Reading a binding surface on ribosomal protein L17

The surface this binder covers is mostly helical, with loop residues at its edges. Lysines surround it, a single acidic residue offers a negative charge, and several greasy side chains form a patch. It belongs to the target, 50S ribosomal protein L17 from Pseudobdellovibrionaceae, a protein of the large ribosomal subunit. The binder is a nanobody. Every structure and every binding outcome here is computed by a model; nothing is measured.

Target sequence: MSSHKKLTKRFSRRNGPKKMLIKGLLVNLINNESIVTTKSKAFEIKRHFDKSITLAKKNDLNSLRILIARLSNKDAAIKLVKDIAPKFQTRNGGYTSVVKMPNRQGDNSPMALIKII
Starting binder sequence: QVQLAESGGGLVQAGGSLRLSCAASGRNIRVNSLGWFRQAPGKERDFVAGIRYLFGLEYYADSVKGRFTITRDNYKNTLYLQMDSLKPEDTAVYYCKGQIRDLSTGKYFDVWGQGTLVTVSS

A model of the two together, with the target as the first chain:
């Protein structure tokens, strides 16, 4: 039996690999407060992180539950609401910085450091 | 309609104490957080101390740790700021800020009090 059916079925049904990768990188940013990734992923993560902080600032059970669902990670959502969002109560937007890094050896991909400020 | 009423400001000598209160009132609301901010002339409004009710955690600016203490009276929806060992640099208008959820609409909004002046003289 062809292996194409299994691979296609699993890959399709588990959503795009990019969505899962971005979610995992977002959780890593929350847990480690900085990550190095490609420049394009860093900007995508920045957008999602800013939305997540805005929601986390609301500080209630409803917003926490939405964050847990979006991050697929309860501990990261709790850290965002409990430890990270309080730092930004007087700020609207601009919760991360993105700084260019040397291109990745091998494929010469443009890289960036994204960090929570 | 939600209102925050501050009181307890005034003139005090350095080393003295004041106690501010912030009472939140309104129908069909949940107060998600209450906090104290202060604004000296020509400066931005700076965070002082507050509570975020979901986890019951208290937060203090580094400049006031060990000198200022918040306490709460959940029955009156009131947050108190006990200010001890006051210094001239604590002189500011002190504002209460609340993060509110309107339970009838589900909408979130912030509300500020009108402010109370604290003057610390040398």
């Amino acid at each position: 039996m062809s292996s194409h059916k299994k691979l296609t079925k699993r890959f399709s049904r588990r959503n795009g690999p990019k969505k899962m990768l971005i979610k995992g990188l977002l959780v890593n940013l929350i847990n480690n407060e900085s990550i190095v990734t490609t420049k394009s992923k860093a900007f995508e993560i920045k957008r999602h992180f800013d939305k997540s902080i805005t929601l986390a600032k609301k500080n209630d059970l409803n917003s926490l539950r939405i964050l847990i669902a979006r991050l697929s990670n309860k501990d990261a959502a709790i850290k965002l609401v409990k430890d990270i969002a309080p730092k930004f109560q007087t700020r609207n937007g601009g919760y991360t910085s993105v700084v260019k890094m040397p291109n990745r050896q091998g494929d010469n991909s443009p890289m960036a450091l994204i960090k929570i400020i | 309609q939600v209102q925050l009423a501050e009181s307890g400001g005034g003139l005090v000598q350095a080393g003295g104490s004041l106690r501010l209160s912030c009472a939140a009132s309104g129908r069909n609301i949940r107060v998600n957080s209450l906090g104290w901010f202060r604004q000296a002339p020509g400066k931005e409004r700076d965070f002082v101390a507050g509570i975020r009710y979901l986890f019951g955690l208290e937060y203090y600016a580094d400049s006031v740790k060990g000198r200022f203490t918040i306490t709460r009276d959940n029955y009156k929806n009131t947050l108190y700021l006990q200010m001890d060992s006051l210094k001239p640099e604590d002189t500011a208008v002190y504002y209460c800020k609340g993060q509110i959820r309107d339970l009838s609409t589900g909408k979130y909004f912030d509300v500020w009090g009108q402010g109370t002046l604290v003057t610390v003289s040398s």

Residues are numbered sequentially along each chain. On the target, helical K57, K58, L61, N62, S63, L64, I78, V81, K82, P86 and K87 form most of the site, with N59, D60, Q89 and T90 in loops. In the starting design, the binder's L54 and F55 cover the greasy patch, R101 forms a salt bridge with target D60, and N32 and Y108 add hydrogen bonds around it. Each design below is compared with the best design so far, which at first is the starting design.

1. Verdict on S33L+L57A+Y59W, one swap in CDR1 and two in CDR2?
Result: Detrimental, by a wide margin in the prediction, so the starting design stands. Before the swaps, binder L57 packs against target K82, while Y59 hydrogen-bonds to the backbone of K82 and rests on P86. S33 only grazes N59. With all three changed, the model cannot place the binder reliably. Alanine offers K82 less surface than leucine, which may contribute, but the three effects cannot be separated.

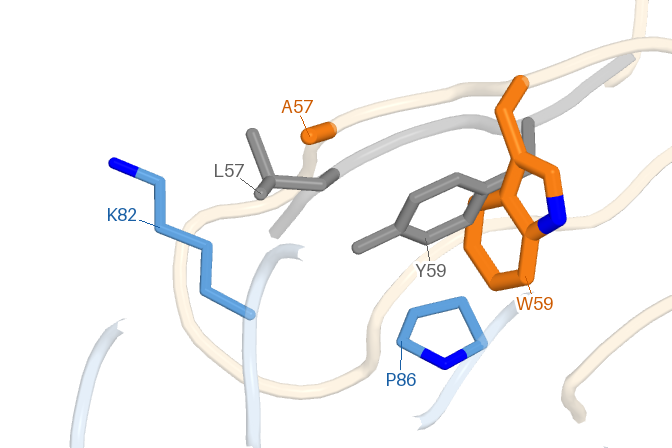
Close-up of Y59W and L57A laid onto the earlier design's pose, with the old side chains gray, the new ones orange and target residues K82 and P86 blue. These views use one predicted model apiece and draw its polar contacts as dashes; the description keeps to bonds found in a majority of the models.

2. Should I expect R52H+L54H+Q99S, two swaps in CDR2 and one in CDR3, to leave binding to the target intact, or change it?
Result: Change it, for the worse, and the predicted drop is large; none of the swaps is kept. R52 starts with side-chain hydrogen bonds to N59 and to the backbone of A56 and V81, and packs on N59 and P86. L54 sits against N59, D60, L61 and L64, and Q99 hydrogen-bonds to the backbone of K57. The modelled placement becomes unreliable. Histidine is more polar than leucine, probably a poorer match for L61 and L64, though no single swap can be blamed.

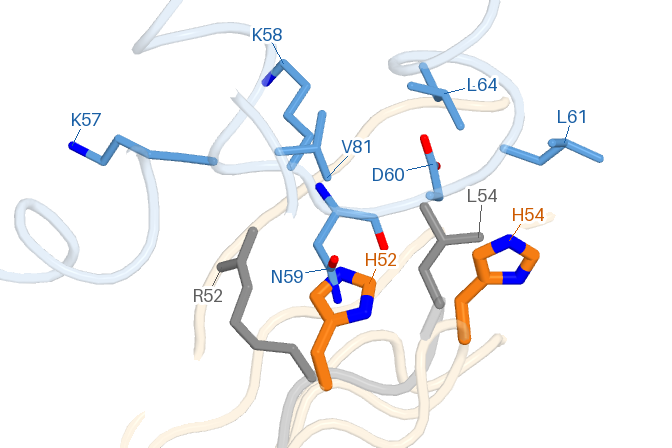
Close-up of R52H and L54H laid onto the earlier design's pose, with target residues including N59, D60, L61, L64 and V81.

3. Categorise R52F, a single CDR2 swap: affinity-enhancing, affinity-reducing, or affinity-neutral.
Result: Affinity-reducing, strongly so by prediction, and R52 stays. This arginine holds N59 and the backbone of A56 and V81 through hydrogen bonds, besides packing on N59 and P86. Phenylalanine's side chain cannot form those hydrogen bonds, a likely reason that the model no longer finds a dependable pose in this version of the binder.

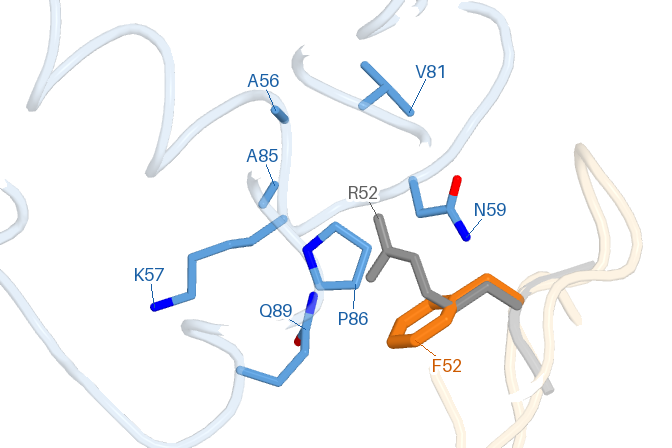
Close-up of R52F with target residues including A56, N59, V81, P86 and Q89.

4. If you tried Q99M, in CDR3, in the binder, what outcome for binding would you anticipate?
Result: An improvement, and a large one in the prediction. M99 is carried forward into the best design so far. Q99 had used its side chain to hydrogen-bond to the backbone of target K57; M99 gives that up and packs on K58 instead. Binder F37 also gains packing on Q89. Methionine's flexible, greasy chain probably suits the long carbon chain of a lysine, though these modest contact changes do not fully account for so large a gain.

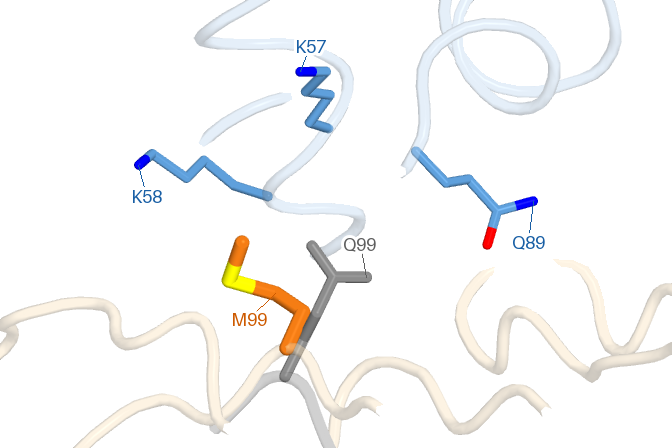
Close-up of Q99M with target residues K57, K58 and Q89.

5. Were the binder to carry R52F, now alongside M99, how would it fare against the target relative to the running best?
Result: Likely on par with the reference, so the best design so far keeps R52. In this background R52 has a smaller hand in the interface: one hydrogen bond to the backbone of A56, plus packing on N59 and P86. F52 loses the bond but packs on N59, P86 and Q89. The added aromatic contact may offset the lost polar one. Here the same swap as in design 3 is tolerated, so its effect depends on the rest of the binder.

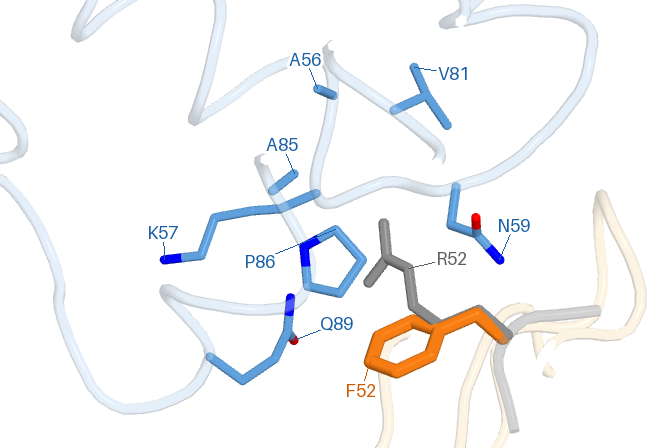
Close-up of R52F in the design carrying M99, with target residues including A56, N59, P86 and Q89.

6. Verdict on R52I+Y53P+Y108T, two swaps in CDR2 and one in CDR3?
Result: Detrimental, with a large predicted loss, and nothing is carried forward. Y108 is the busiest of the three positions, packing on K58 and D60 and hydrogen-bonding to D60 and N62. R52 touches A56, N59 and P86, while Y53 only brushes N59. No trustworthy pose emerges afterwards. Threonine lacks tyrosine's broad aromatic ring, a plausible part of the problem, but the swaps were made together and their shares are unknown.

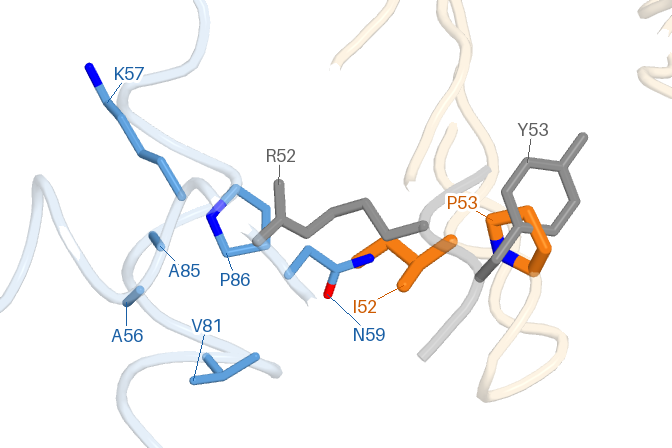
Close-up of R52I and Y53P laid onto the earlier design's pose, with target residues including A56, N59, V81 and P86.

7. Should I expect Y108H, in CDR3, to leave binding to the target intact, or change it?
Result: Change it, for the worse; the predicted loss is plain but not extreme, and Y108 is retained. H108 still packs on K58 and hydrogen-bonds to D60, but it loses the packing on D60 and the hydrogen bond to N62. Elsewhere, the salt bridge between binder R30 and target D60 disappears. The smaller ring probably covers less of this polar corner than tyrosine does.

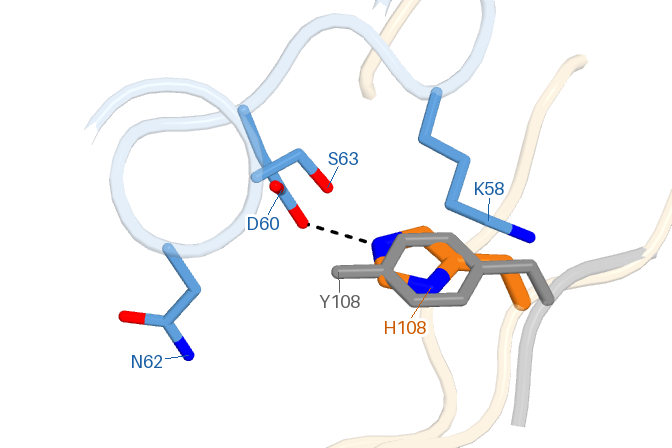
Close-up of Y108H with target residues K58, D60, N62 and S63.

8. Categorise R52F+L57I+F109Y, two swaps in CDR2 and one in CDR3: affinity-enhancing, affinity-reducing, or affinity-neutral.
Result: Affinity-enhancing, a plain gain in the prediction. All three swaps join M99 in the best design so far. F52 packs on N59, P86 and Q89, I57 keeps L57's packing on K82, and position 109 has no steady target contact before or after. Around them, F47 gains a backbone hydrogen bond to T90 and Y59 gains packing on K87, while Y59 loses its bond to the K82 backbone, F37 its packing on T90 and L54 its packing on L61. R52F alone was neutral in design 5, so the gain seems to need L57I, F109Y or the combination; the contacts do not say which.

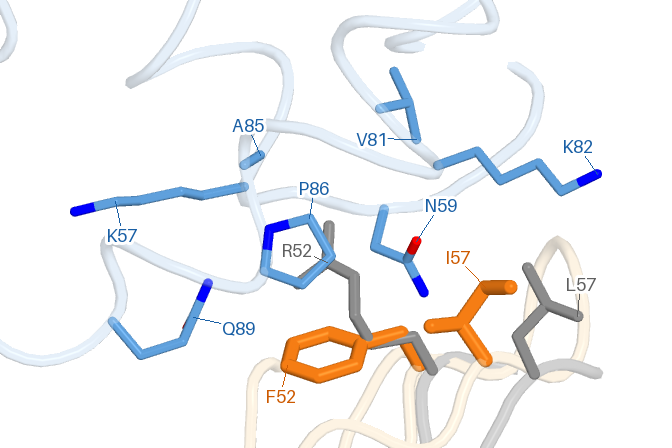
Close-up of R52F and L57I with target residues including N59, K82, P86 and Q89.

9. If you tried L54D, in CDR2, in the binder, what outcome for binding would you anticipate?
Result: A decline, and a steep one by prediction, so L54 remains. It packs on N59, D60 and L64, and once it is replaced the model has no confidence in where the binder sits. Aspartate brings a negative charge close to the target's own acidic D60 and swaps a greasy surface for a charged one beside L64, which likely explains the loss.

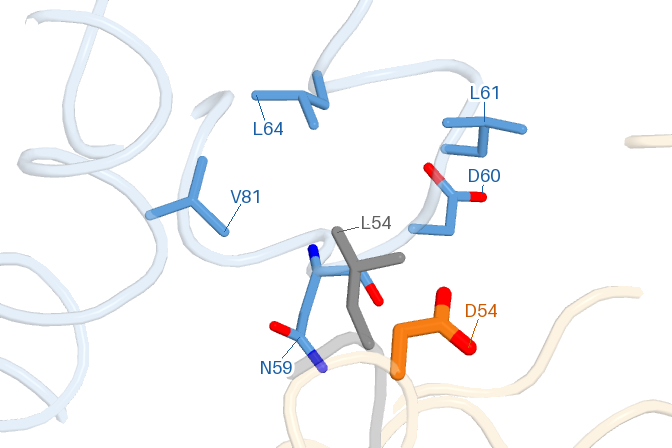
Close-up of L54D laid onto the earlier design's pose, with target residues including N59, D60, L61 and L64.

10. Were the binder to carry N32Y+L54F+F55W, one swap in CDR1 and two in CDR2, how would it fare against the target relative to the running best?
Result: Likely worse than the reference, by a wide margin, and all three originals stay. N32 hydrogen-bonds to D60 and to the backbone of K58, and its own backbone bonds to N59. L54 covers N59, D60 and L64, and F55 packs on L64, I78, V81 and K82. The predicted pose is lost. Each replacement is bulkier, so crowding is a reasonable suspicion, but which swap matters most is unresolved.

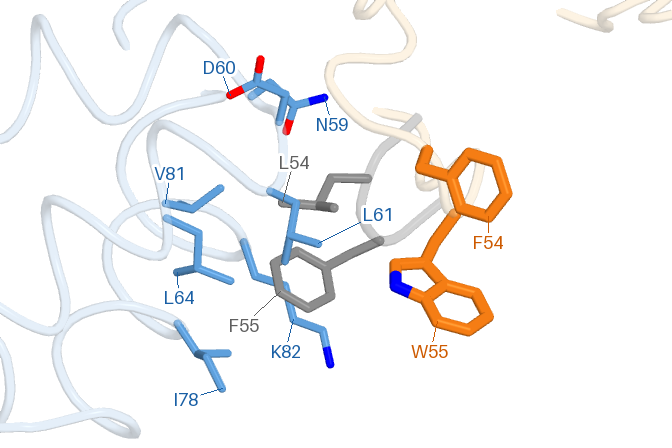
Close-up of F55W and L54F laid onto the earlier design's pose, with target residues including D60, L64, I78, V81 and K82.

11. Verdict on R30N+S33R+L54F, two swaps in CDR1 and one in CDR2?
Result: Detrimental, and heavily so in the prediction; the best design so far is unchanged. This time the pose holds, and some contacts grow: R33 hydrogen-bonds to the backbone of K57 and packs on N59, while F54 adds L61 to L54's partners. N30 makes no steady contact where R30 had lightly touched D60. N32 loses packing on N59, F37 loses Q89, and F47 loses its bond to T90. Placing positive R33 near K57 may be unfavorable, but the listed contacts do not settle why the drop is so large.

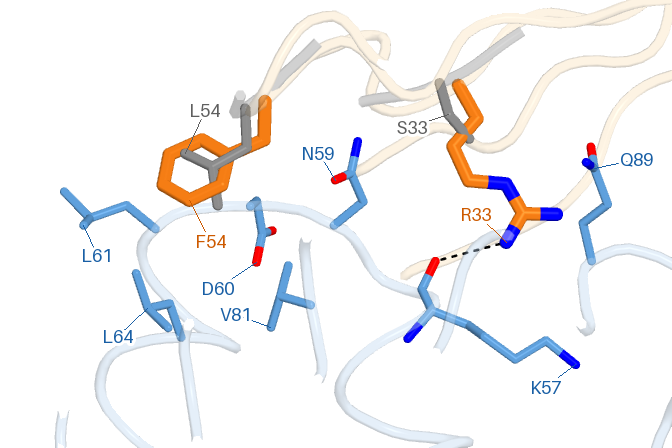
Close-up of L54F and S33R with target residues including K57, N59, D60, L61 and L64.

12. Should I expect S33G+L54Y+K97Q, with one swap in each CDR, to leave binding to the target intact, or change it?
Result: Change it, for the worse, with a large predicted fall, and the swaps are dropped. S33 and K97 make only slight contact, with N59 and Q89 respectively, whereas L54 packs firmly on N59, D60 and L64. The model then fails to settle on an interface. Tyrosine is larger and more polar than leucine, possibly a poor match beside L64, though the other two swaps may also contribute.

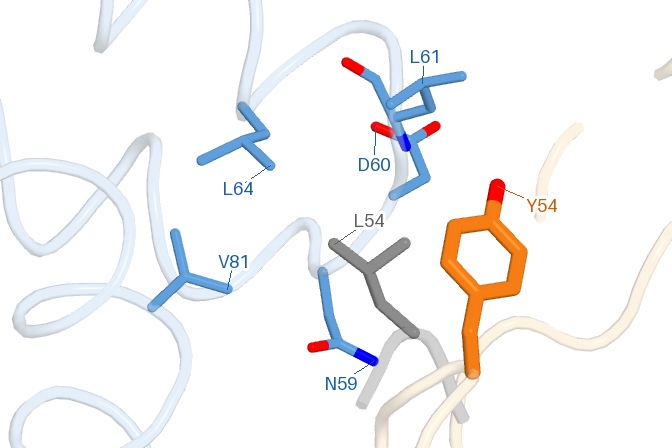
Close-up of L54Y laid onto the earlier design's pose, with target residues including N59, D60, L61 and L64.

13. Categorise F52M, in CDR2: affinity-enhancing, affinity-reducing, or affinity-neutral.
Result: Affinity-reducing, a plain predicted loss, so F52 stays. M52 packs on the same three residues, N59, P86 and Q89. F47 trades its backbone hydrogen bond to T90 for packing on it, and L54 gains L61. The contact list alone hardly explains the decline; losing the flat aromatic ring is one possible cause.

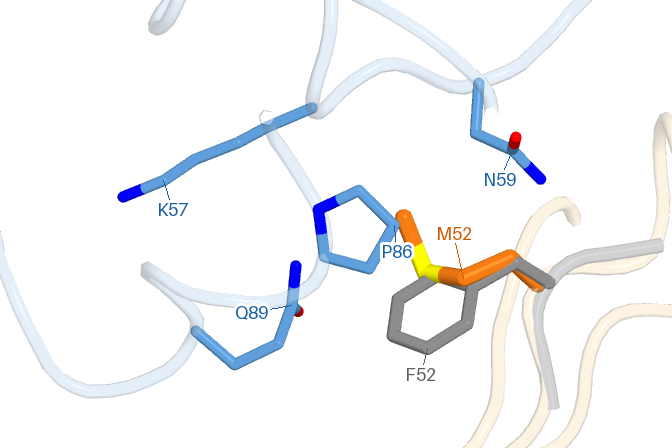
Close-up of F52M with target residues K57, N59, P86 and Q89.

14. If you tried N32T, in CDR1, in the binder, what outcome for binding would you anticipate?
Result: Essentially no change is predicted, and N32 is kept. T32 retains the side-chain hydrogen bond to the K58 backbone, the bond from its own backbone to N59, and packing on N59 and D60. Only the hydrogen bond to D60 goes, while L54 gains packing on L61. Threonine is also small and polar, which probably lets it stand in here.

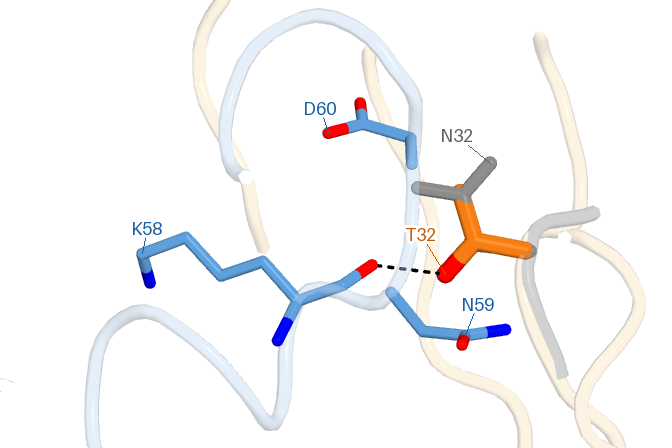
Close-up of N32T with target residues K58, N59 and D60.

15. Were the binder to carry F52Y+Y53V+Y108M, two swaps in CDR2 and one in CDR3, how would it fare against the target relative to the running best?
Result: Likely worse than the reference, and by a lot, so none is adopted. F52 covers N59, P86 and Q89, Y53 lightly meets N59, and Y108 packs on K58 and D60 while hydrogen-bonding to D60 and N62. The new arrangement has no dependable pose. Methionine cannot replace tyrosine's hydroxyl hydrogen bonding, a likely contributor, but the trio does not isolate it.

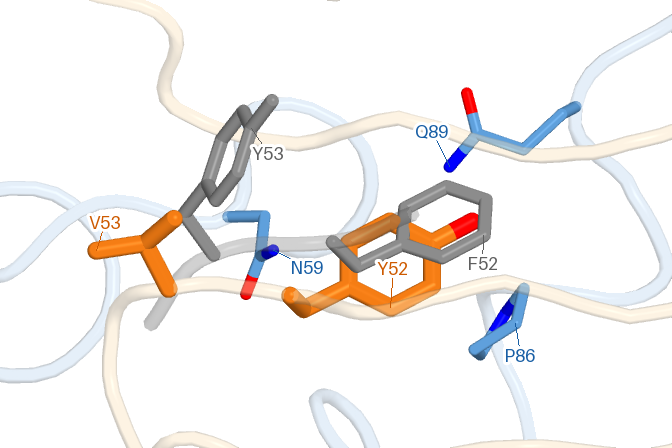
Close-up of F52Y and Y53V with target residues N59, P86 and Q89.

16. Verdict on F52A, in CDR2?
Result: Detrimental, plainly so by prediction, and F52 holds its place. A52 merely skims N59, leaving P86 and Q89 without their partner. F47 loses its bond to T90 and Y59 its packing on K87, although F37 regains T90, Y59 bonds to the K82 backbone and K97 to that of Q89. Those new contacts apparently do not make up for the missing aromatic bulk.

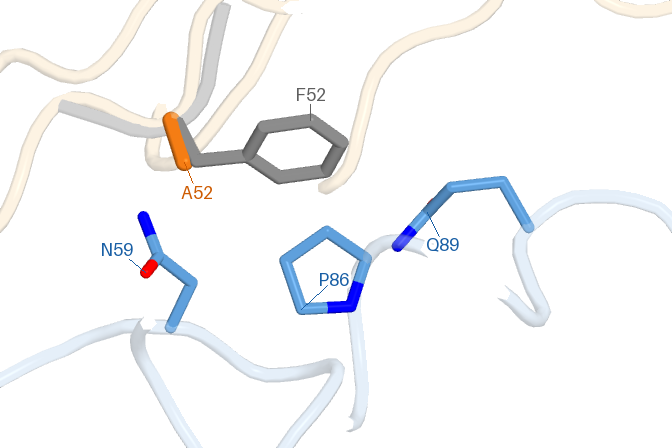
Close-up of F52A with target residues N59, P86 and Q89.

17. Should I expect F52I+Y53F+R101F, two swaps in CDR2 and one in CDR3, to leave binding to the target intact, or change it?
Result: Change it, for the worse, with a large predicted loss, and the best design so far is again untouched. R101 forms the salt bridge with D60 and packs on N62; F52 packs on N59, P86 and Q89; Y53 has little contact. Afterwards the pose cannot be trusted. Phenylalanine has no charge to pair with D60, a probable weakness, but the three swaps remain entangled.

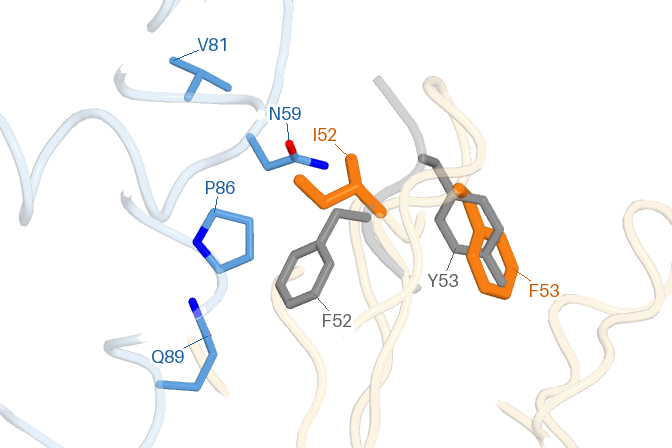
Close-up of F52I and Y53F laid onto the earlier design's pose, with target residues N59, V81, P86 and Q89.

The overall best is the design from question 8, carrying R52F+L57I+Q99M+F109Y, with predicted binding far better than the start.

Final binder sequence: QVQLAESGGGLVQAGGSLRLSCAASGRNIRVNSLGWFRQAPGKERDFVAGIFYLFGIEYYADSVKGRFTITRDNYKNTLYLQMDSLKPEDTAVYYCKGMIRDLSTGKYYDVWGQGTLVTVSS

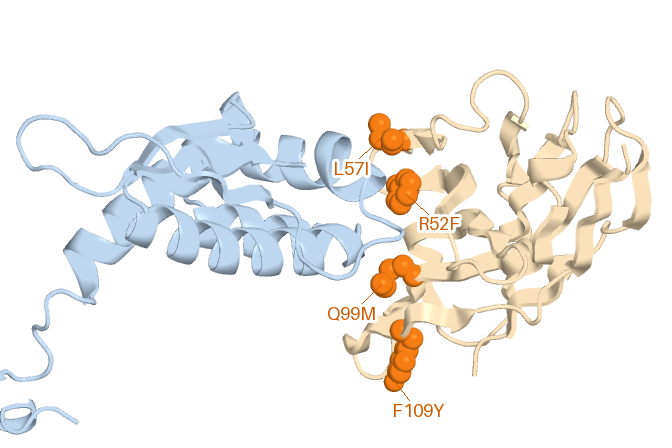
The whole final complex, with the target pale blue, the binder pale orange and the side chains that differ from the start shown as orange spheres.

What this target wants from a binder

The predictions favor a greasy center ringed by polar contacts. At position 54, leucine suits the surface around N59, D60 and L64; aspartate alone is strongly disfavored, while histidine, phenylalanine and tyrosine fail only in company. F55 covers L64, I78, V81 and K82, and tryptophan there is untested by itself.

Around D60, keep R101 for its salt bridge and Y108 for both packing and hydrogen bonds; histidine at 108 is the one isolated replacement, and it weakens predicted binding. Position 32 wants a small polar side chain, asparagine or threonine.

Position 99 favors methionine against K58. With M99 present, position 52 accepts arginine or phenylalanine; in the final background, phenylalanine is favored over methionine and alanine. Position 57 can be leucine or isoleucine against K82, and Y59 is worth keeping near P86 and K87, though its only replacement came in a group. The value of Y109 is unresolved, since it touches nothing steadily.

Avoid negative charge beside D60, loss of bulk at 52, and the assumption that a swap rejected in one background will fail in another.